Substitutions in a minibinder against a Uma2 family endonuclease

The target is a Uma2 family endonuclease from Chromatiaceae.

Target sequence: MSAGLQPEDLPHYSVEDYVQWSGDWELIHGIPYAMSPAPTKLHQKLTLAIGNQLLSESAECPDCEVLLETDWVIRADTLLRPDVAVVCGDDNPRHIAKTPDIVCEVLSPSTARRDEGLKLREYEEAGVRYYVLIDPEQLMARVFQHSGKGFQGPAECTREHFRFEKSRCPLSLDFDALFRPFR

Starting minibinder sequence: MLVLTKDFGDLARAKVYRDEDGYINVVMFPKDGSSELLKVPITYIFPPDGDPEEAAEEAFEDLLRRR

Here is the predicted structure of the unmutated complex.
């Protein structure tokens, strides 16, 4: 059975409606969800560290961007804000308009079910090549890789140097370096 | 499953549900006084071991902080 509220039980909103609102929300199949109200310092440190590794390696890829907490408009009724995204060939000046090659999410207790469920399915359907879920409590990453038909995995990483070989920009994450300061 | 309804004056009404996995879903509905605070129902998710009334209060406090 489905987790959470059913879309048919609530009003359905569009991205055009969303832009009229203040605050930090995500929109999933027309249902507005509040983003976590106060991310922890650990969440923010991990997000920044991931972005820093990817940005440092992206210098050779002028067509690709590493973005933090930037809206991605997937369709008329769905807008997500991944913690980190790598998107290539996207000339929209305000939001992500094309499918990212890599999306990273740092889990929190209040969002884990949606990051592992609703958002994972959205990223899979959109064709995100790599979806990286960071568990800050276990200091472990789960990496899903798109096969063309769906996500495979996850590969569980704690100390690995993971190469994103199917990404348009040759990027990697060194999970040992990422997690070591927090051990 | 709806487990609590709580009004915050004329600003908002919280309807609090537990989903199939026990997570607390607080849906904050606008009321007549909410035009600057809340324009559409917004859903907040809280861990399953929390208290529904405290979750509704936290969701309302979060709305106030977003003004």
């Amino acid at each position: 059975m489905s987790a959470g509220l059913q879309p048919e039980d609530l009003p359905h909103y569009s991205v055009e409606d969303y832009v009229q609102w203040s605050g930090d929300w995500e929109l999933i199949h027309g249902i507005p969800y509040a983003m976590s109200p106060a991310p922890t310092k650990l969440h923010q440190k991990l997000t920044l560290a991931i972005g820093n590794q990817l940005l440092s390696e992206s210098a050779e890829c002028p067509d690709c961007e590493v973005l933090l907490e930037t809206d991605w408009v997937i369709r008329a009724d769905t807008l997500l804000r991944p913690d980190v995204a790598v998107v290539c060939g996207d000339d929209n000046p305000r939001h992500i308009a094309k499918t990212p090659d890599i999306v990273c999410e740092v889990l929190s207790p209040s969002t884990a079910r949606r990051d592992e469920g609703l958002k994972l399915r959205e990223y899979e359907e959109a064709g995100v090549r790599y979806y990286v879920l960071i568990d800050p409590e276990q200091l472990m990453a789960r990496v899903f890789q798109h096969s063309g038909k769906g996500f495979q995995g996850p590969a569980e990483c704690t100390r690995e140097h993971f190469r994103f070989e199917k990404s348009r920009c040759p990027l990697s994450l060194d999970f040992d370096a990422l997690f070591r300061p927090f051990r | 499953m709806l487990v609590l309804t709580k009004d915050f004056g004329d600003l908002a009404r919280a309807k609090v549900y537990r989903d199939e996995d026990g997570y607390i879903n607080v849906v904050m509905f606008p009321k007549d006084g909410s035009s600057e605070l809340l324009k559409v129902p917004i859903t907040y998710i809280f861990p399953p071991d929390g208290d529904p009334e405290e979750a509704a209060e936290e969701a309302f406090e979060d709305l106030l902080r977003r003004r």

All structures and binding effects described here are computed predictions, and none is an experimental measurement.

1. The candidate P47E+D62G is a poorer predicted binder than the starting design, which remains the baseline. Binder Pro47, in a loop, only grazes target Pro109, and Glu47 finds no lasting partner. Asp62, on the binder's helix, rests against target Pro37, a contact that Gly62 lacks. The binder also moves, losing among other contacts the salt bridge from its Asp21 to target Arg113. Glycine may weaken the helix as well as remove a contact, but the two substitutions are not separated.

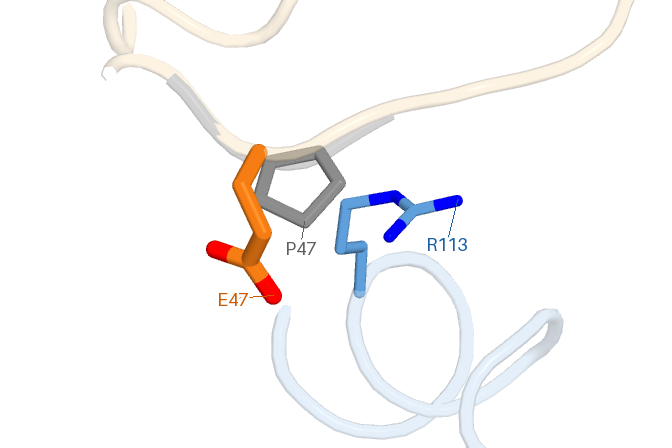
P47E near target Arg113, with the old binder laid onto the new pose, the old side chain in gray, the new one in orange and target residues in blue. Throughout, dashed lines are the polar contacts of just the one model drawn; the text follows the consensus of the predictions, so the two can differ.

2. With Y17P+V40Y, the design underperforms badly in silico, and the baseline is kept. In the baseline, Tyr17 on the binder's second strand lies against target Leu5, while binder Val40, in a loop, meets target Tyr13 and Trp21. The candidate cannot be placed reliably on the target, so its contacts are unknown. Proline lacks the backbone NH used in strand pairing, and tyrosine is much larger than valine, so either a disturbed sheet or crowding could be responsible.

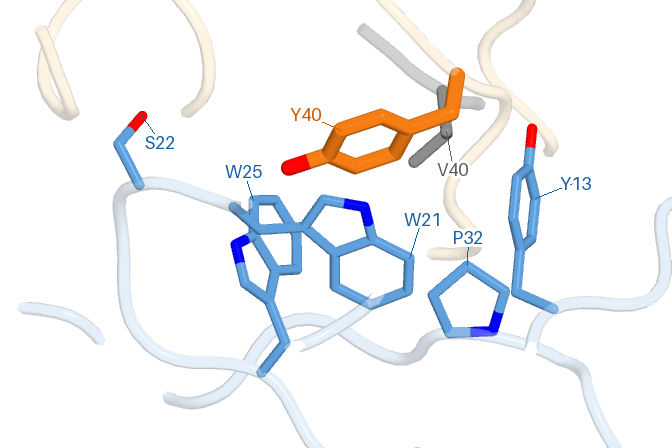
V40Y with target Tyr13, Trp21, Trp25 and Pro32.

3. Y44F+I45V gives a better predicted binder and becomes the baseline. Both positions lie on the binder's fourth strand, which pairs with the target backbone at Pro32 and Ala34. Phe44 touches target Ala34 just as Tyr44 does, suggesting that this contact has no need of the hydroxyl. Position 45 changes partners: isoleucine lies against target Arg114, whereas the shorter valine meets target Tyr33. Binder Val27 also trades target Leu5 for Leu10. Both new side chains suit a strand and a nonpolar surface, though neither can be credited alone.

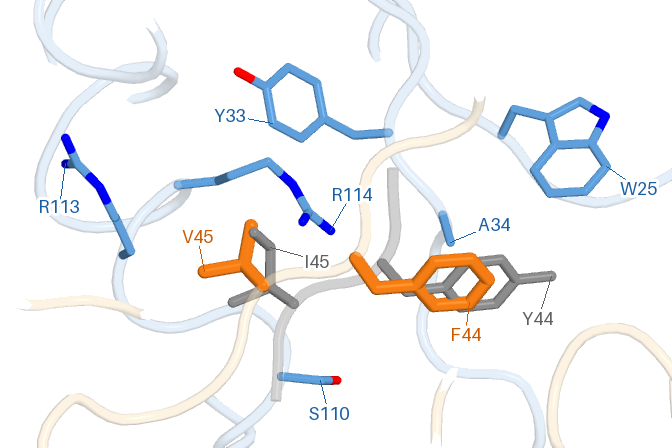
Y44F+I45V with target Tyr33, Ala34 and Arg114.

4. The candidate V27A+V40I outperforms the baseline in silico, and both substitutions are carried forward. On the binder's third strand, Ala27 maintains the contact that valine makes with target Leu10. Ile40 keeps target Tyr13 and Trp21 and also reaches Trp25, so its extra carbon plausibly fills this aromatic patch more completely. The binder settles differently, bringing its Tyr17 onto target Leu10 while its Asn25, Ile42 and Arg66 let go of target Leu5, Pro32 and Trp25, respectively. The gain belongs to the pair and may partly reflect this rearrangement.

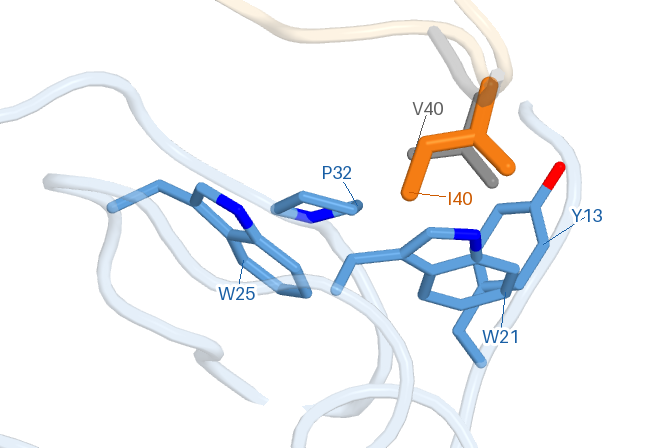
V40I with target Tyr13, Trp21, Trp25 and Pro32.

5. T43Y yields a much poorer predicted binder and is discarded. Thr43 sits in the binder's fourth strand, where its backbone hydrogen-bonds to that of target Pro32 and Ala34 and it lies against target Tyr33. With tyrosine here, no dependable binding arrangement emerges. A likely inference is that the ring does not fit where the two backbones approach so closely, and so prevents them from pairing.

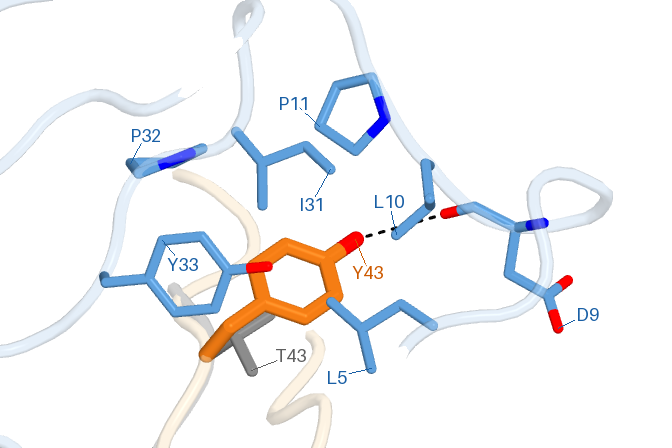
T43Y with target Leu10, Ile31, Pro32 and Tyr33.

6. The candidate P41L+I42L underperforms in silico, leaving the baseline unchanged. Binder Pro41, in the loop before the fourth strand, touches target Pro11 and Tyr13; Leu41 keeps Tyr13 but exchanges Pro11 for Pro32. At the start of the strand, Leu42 retains isoleucine's contacts with target Trp25 and Ala34 and adds Pro32 and Tyr33. These broader contacts do not explain the decline. Possibly the rigidity of proline, or the strand preference of β-branched isoleucine, helps hold this segment in shape for pairing.

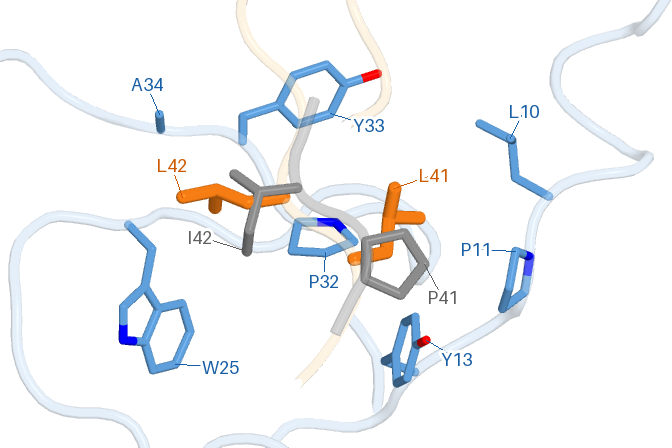
P41L+I42L with target Pro11, Tyr13, Trp25, Pro32 and Ala34.

7. D21N+P48S performs about as well as the baseline in silico and is not adopted. Binder Asp21, in a loop, forms a salt bridge with Arg121 on a target helix, and neutral Asn21 merely brushes that arginine. Loop position 48 makes no persistent contact with the target as either proline or serine. Binder Ile42 regains target Pro32. The salt bridge appears to contribute little in this setting, unless the other changes offset its loss.

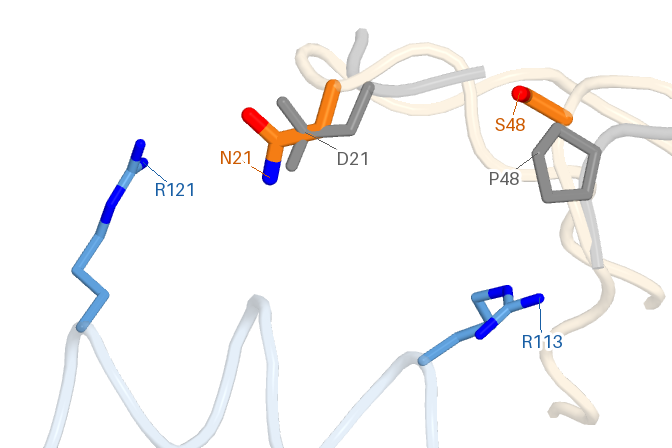
D21N+P48S with target Arg113 and Arg121.

8. Y17F leaves predicted binding essentially unchanged, and the baseline keeps its tyrosine. On the binder's second strand, Tyr17 lies against Leu5, Pro7 and Leu10 near the target's N-terminus. Phe17 preserves these contacts and adds target Gln6. The ring therefore seems to do the work on this largely nonpolar stretch, with the hydroxyl making little difference.

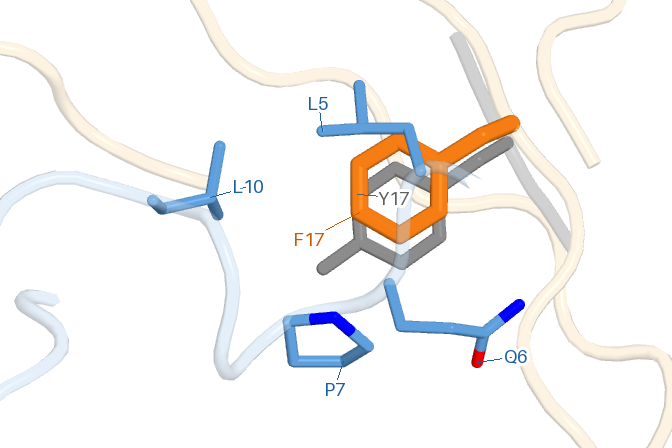
Y17F with target Leu5, Gln6, Pro7 and Leu10.

9. The candidate T43W falls far short of the baseline in silico and is dropped. Binder Thr43 pairs with the backbone of target Pro32 and Ala34 and touches Tyr33, whereas the tryptophan variant has no trustworthy placement on the target. Tyrosine has the same effect, which strengthens the inference that the paired strands leave too little room for a large aromatic side chain.

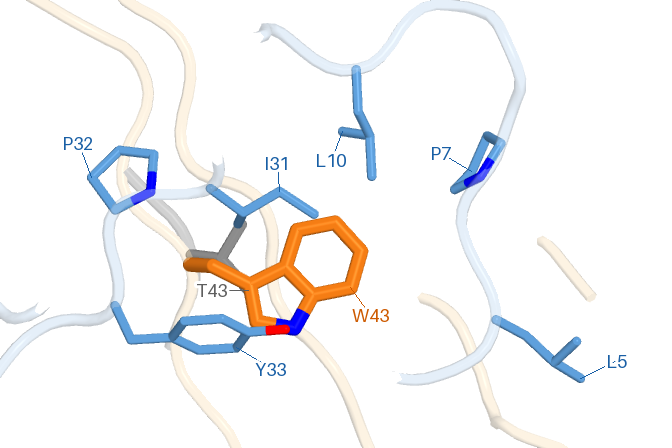
T43W with target Leu10, Ile31, Pro32 and Tyr33.

10. M1Y is a poorer predicted binder, so the baseline stands. Met1, at the binder's N-terminus, makes only glancing contact with target Leu5 and Gln6, and Tyr1 is similarly marginal against target Gly4 and Gln6. Elsewhere, binder Ile42 picks up target Pro32. The ring finds no substantial surface to cover, but these small contact changes do not account for the decline.

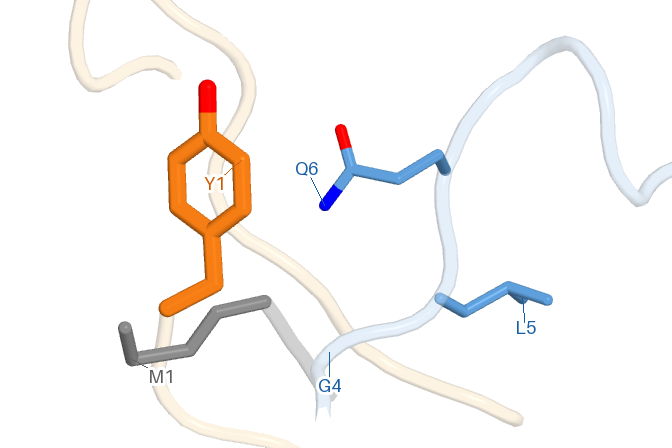
M1Y with target Gly4, Leu5 and Gln6.

11. Y23F+T43A underperforms by a wide margin in silico, and neither substitution is retained. On the binder's third strand, Phe23 keeps tyrosine's contact with target Arg113 and adds Glu116. Ala43 preserves both the backbone hydrogen bonds to target Pro32 and Ala34 and the contact with Tyr33. The binder repositions, with its Asn25 hydrogen-bonding to target Tyr33 and its Pro47 meeting target Arg113. The contacts offer no clear reason for so large a drop. Alanine favors strands less than threonine does and may support the pairing less well, but the loss of the Tyr23 hydroxyl could also matter.

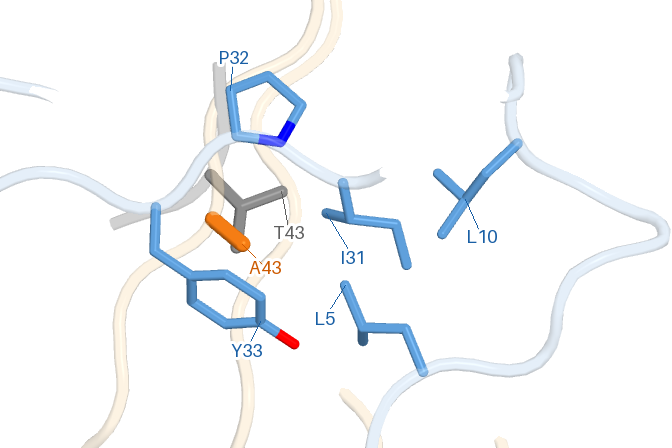
T43A with target Ile31, Pro32 and Tyr33.

12. The candidate K39M+I40E is a poorer predicted binder than the baseline, which is kept. In the binder's loop, Lys39 has no stable partner and Met39 only skims target Trp21. Glu40 gives up isoleucine's nonpolar contacts with target Tyr13, Trp21 and Trp25, instead hydrogen-bonding to Tyr13 and lying against Tyr18. The backbone of binder Pro41 gains a hydrogen bond to target Tyr18, while binder Ile42 leaves target Trp25 for Tyr33. The new polar contacts probably do not repay the lost cover of the tryptophans, although Met39 may share responsibility.

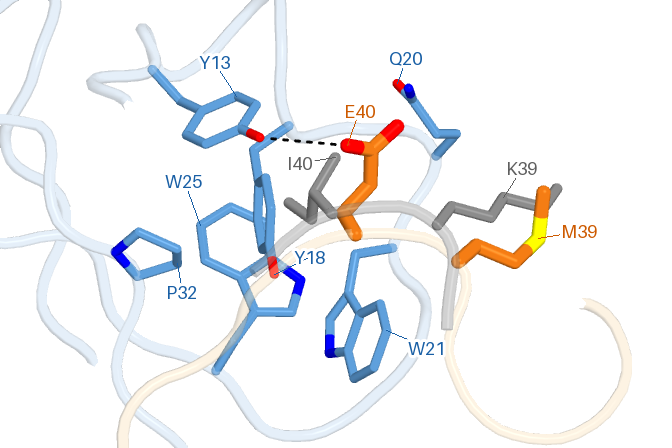
K39M+I40E with target Tyr13, Tyr18, Trp21 and Trp25.

13. F29L+I40V underperforms the baseline in silico and is set aside. Phe29, on the binder's third strand, covers target Leu10 and Pro11, whereas Leu29 hardly reaches Leu10. Returning binder position 40 to valine keeps target Tyr13 and Trp21 but forfeits Trp25. Both substitutions shrink a hydrophobic side chain, so reduced nonpolar contact is a reasonable explanation, with the share of each unresolved.

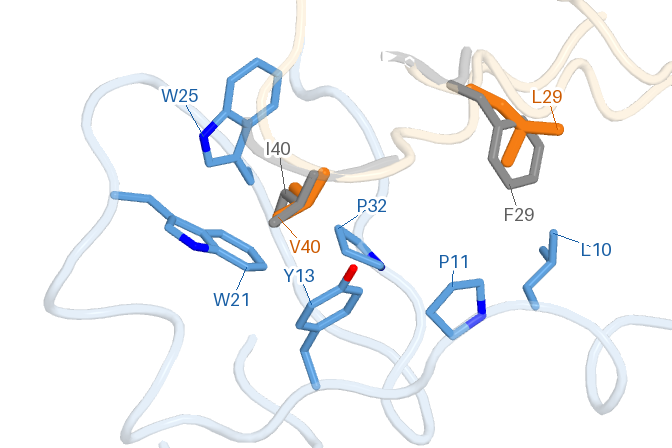
F29L+I40V with target Leu10, Pro11, Tyr13, Trp21 and Trp25.

14. With K15R+I42A, the design is a far poorer predicted binder, and the baseline is unchanged. Lys15, on the binder's second strand, lies against target Leu5, and binder Ile42 sits against target Trp25 and Ala34. The candidate's position on the target is too uncertain to assign contacts. Arginine retains a long, positive side chain, while alanine removes most of a hydrophobic anchor next to the paired backbone. I42A is thus the likelier cause, though it is not tested alone.

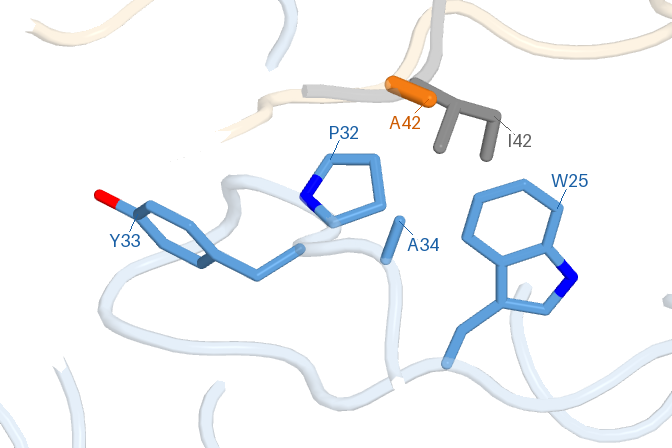
I42A with target Trp25, Pro32, Tyr33 and Ala34.

15. Y23R outperforms the baseline in silico and is carried forward. Tyr23, on the binder's third strand, rests against target Arg113. Arg23 instead lies along target Asp115 and forms a salt bridge with it, despite coming near the like charge of target Arg121. As the binder adjusts, its Val45 gains a backbone hydrogen bond with target Asp115, and its Phe46 and Pro47 meet target Arg114 and Arg113, respectively. Binder Tyr17 loses target Leu10, and binder Arg66 loses its hydrogen bond to the backbone of target Met35. This lone substitution accounts for the gain, probably through both the charge pair and the closer fit of the fourth strand to this target loop.

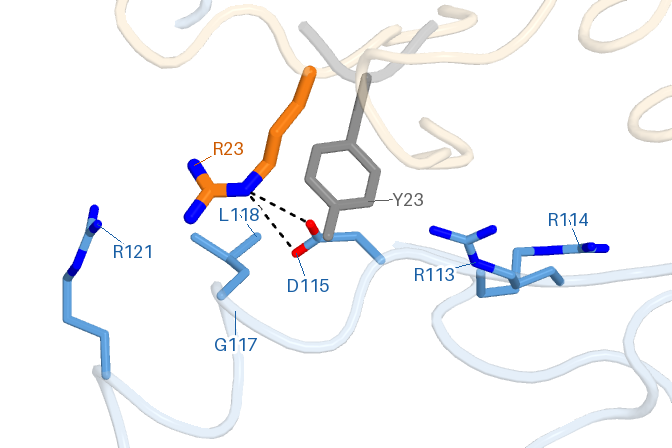
Y23R with target Arg113, Arg114, Asp115 and Arg121.

16. The candidate L37F+L38G is a much poorer predicted binder and is not kept. Neither of these binder loop positions holds a contact with the target before or after substitution, yet the binder sits differently. Its Arg23 lies less closely against target Asp115 and moves away from Arg121, and its Tyr17 loses target Gln6. New contacts, including binder Pro41 with target Tyr13 and binder Val45 with target Arg114, do not compensate. The effect is presumably indirect: a bulkier ring or a flexible glycine may disturb the loop that leads into binder residues 40 to 45.

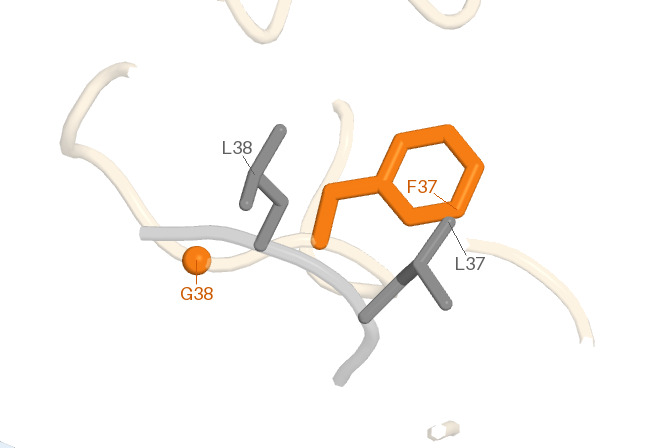
L37F+L38G, with no target residue close enough to be drawn.

The best design overall is candidate 15, which carries Y23R+V27A+V40I+Y44F+I45V. It is a far better predicted binder than the starting design, and its interface is modelled with confidence.

Final minibinder sequence: MLVLTKDFGDLARAKVYRDEDGRINVAMFPKDGSSELLKIPITFVFPPDGDPEEAAEEAFEDLLRRR

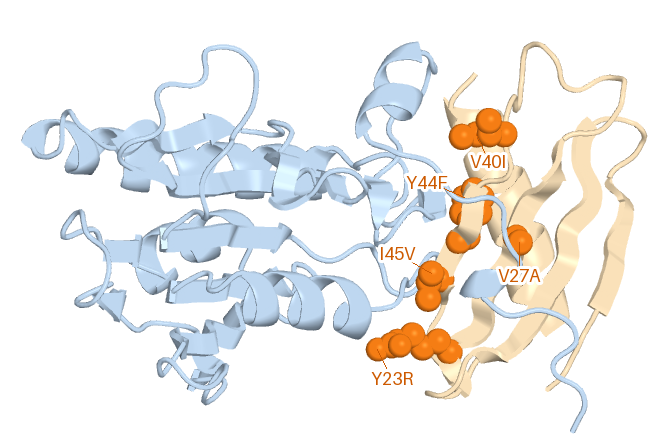
The whole final complex, with the target in pale blue, the binder in pale orange and the side chains that differ from the start as orange spheres.

For this target, the predictions favor a binder strand that pairs with the backbone at target Pro32 and Ala34 and continues to Asp115. Compact, β-branched threonine is the preferred residue at binder position 43, with isoleucine at 42 against target Trp25 and the combination of Phe44 and Val45 against target Ala34 and Tyr33. Around this strand, they favor hydrophobic cover: binder Ile40 on the patch around target Tyr13 and Trp21, Pro41 on target Pro11, Phe29 on target Leu10, and either tyrosine or phenylalanine at binder position 17 against the target's N-terminal stretch.

At the charged target loop, the predictions favor arginine at binder position 23 opposite Asp115. In the final model, binder Asp49 also pairs with target Arg113, and binder Glu58 and Asp62 with target Arg114, although these salt bridges are not tested individually. The one from binder Asp21 to target Arg121 appears dispensable in the design where it is removed.

The predictions most clearly disfavor large aromatic residues at binder position 43, and tyrosine at position 1 is also unfavorable. On the weaker evidence of paired substitutions, they argue against alanine at 42 or 43, leucine at 29, 41 or 42, glutamate or tyrosine at 40, proline in the second strand, and glycine at 38 or 62, so the residues that shape the binder are worth preserving even where they do not touch the target.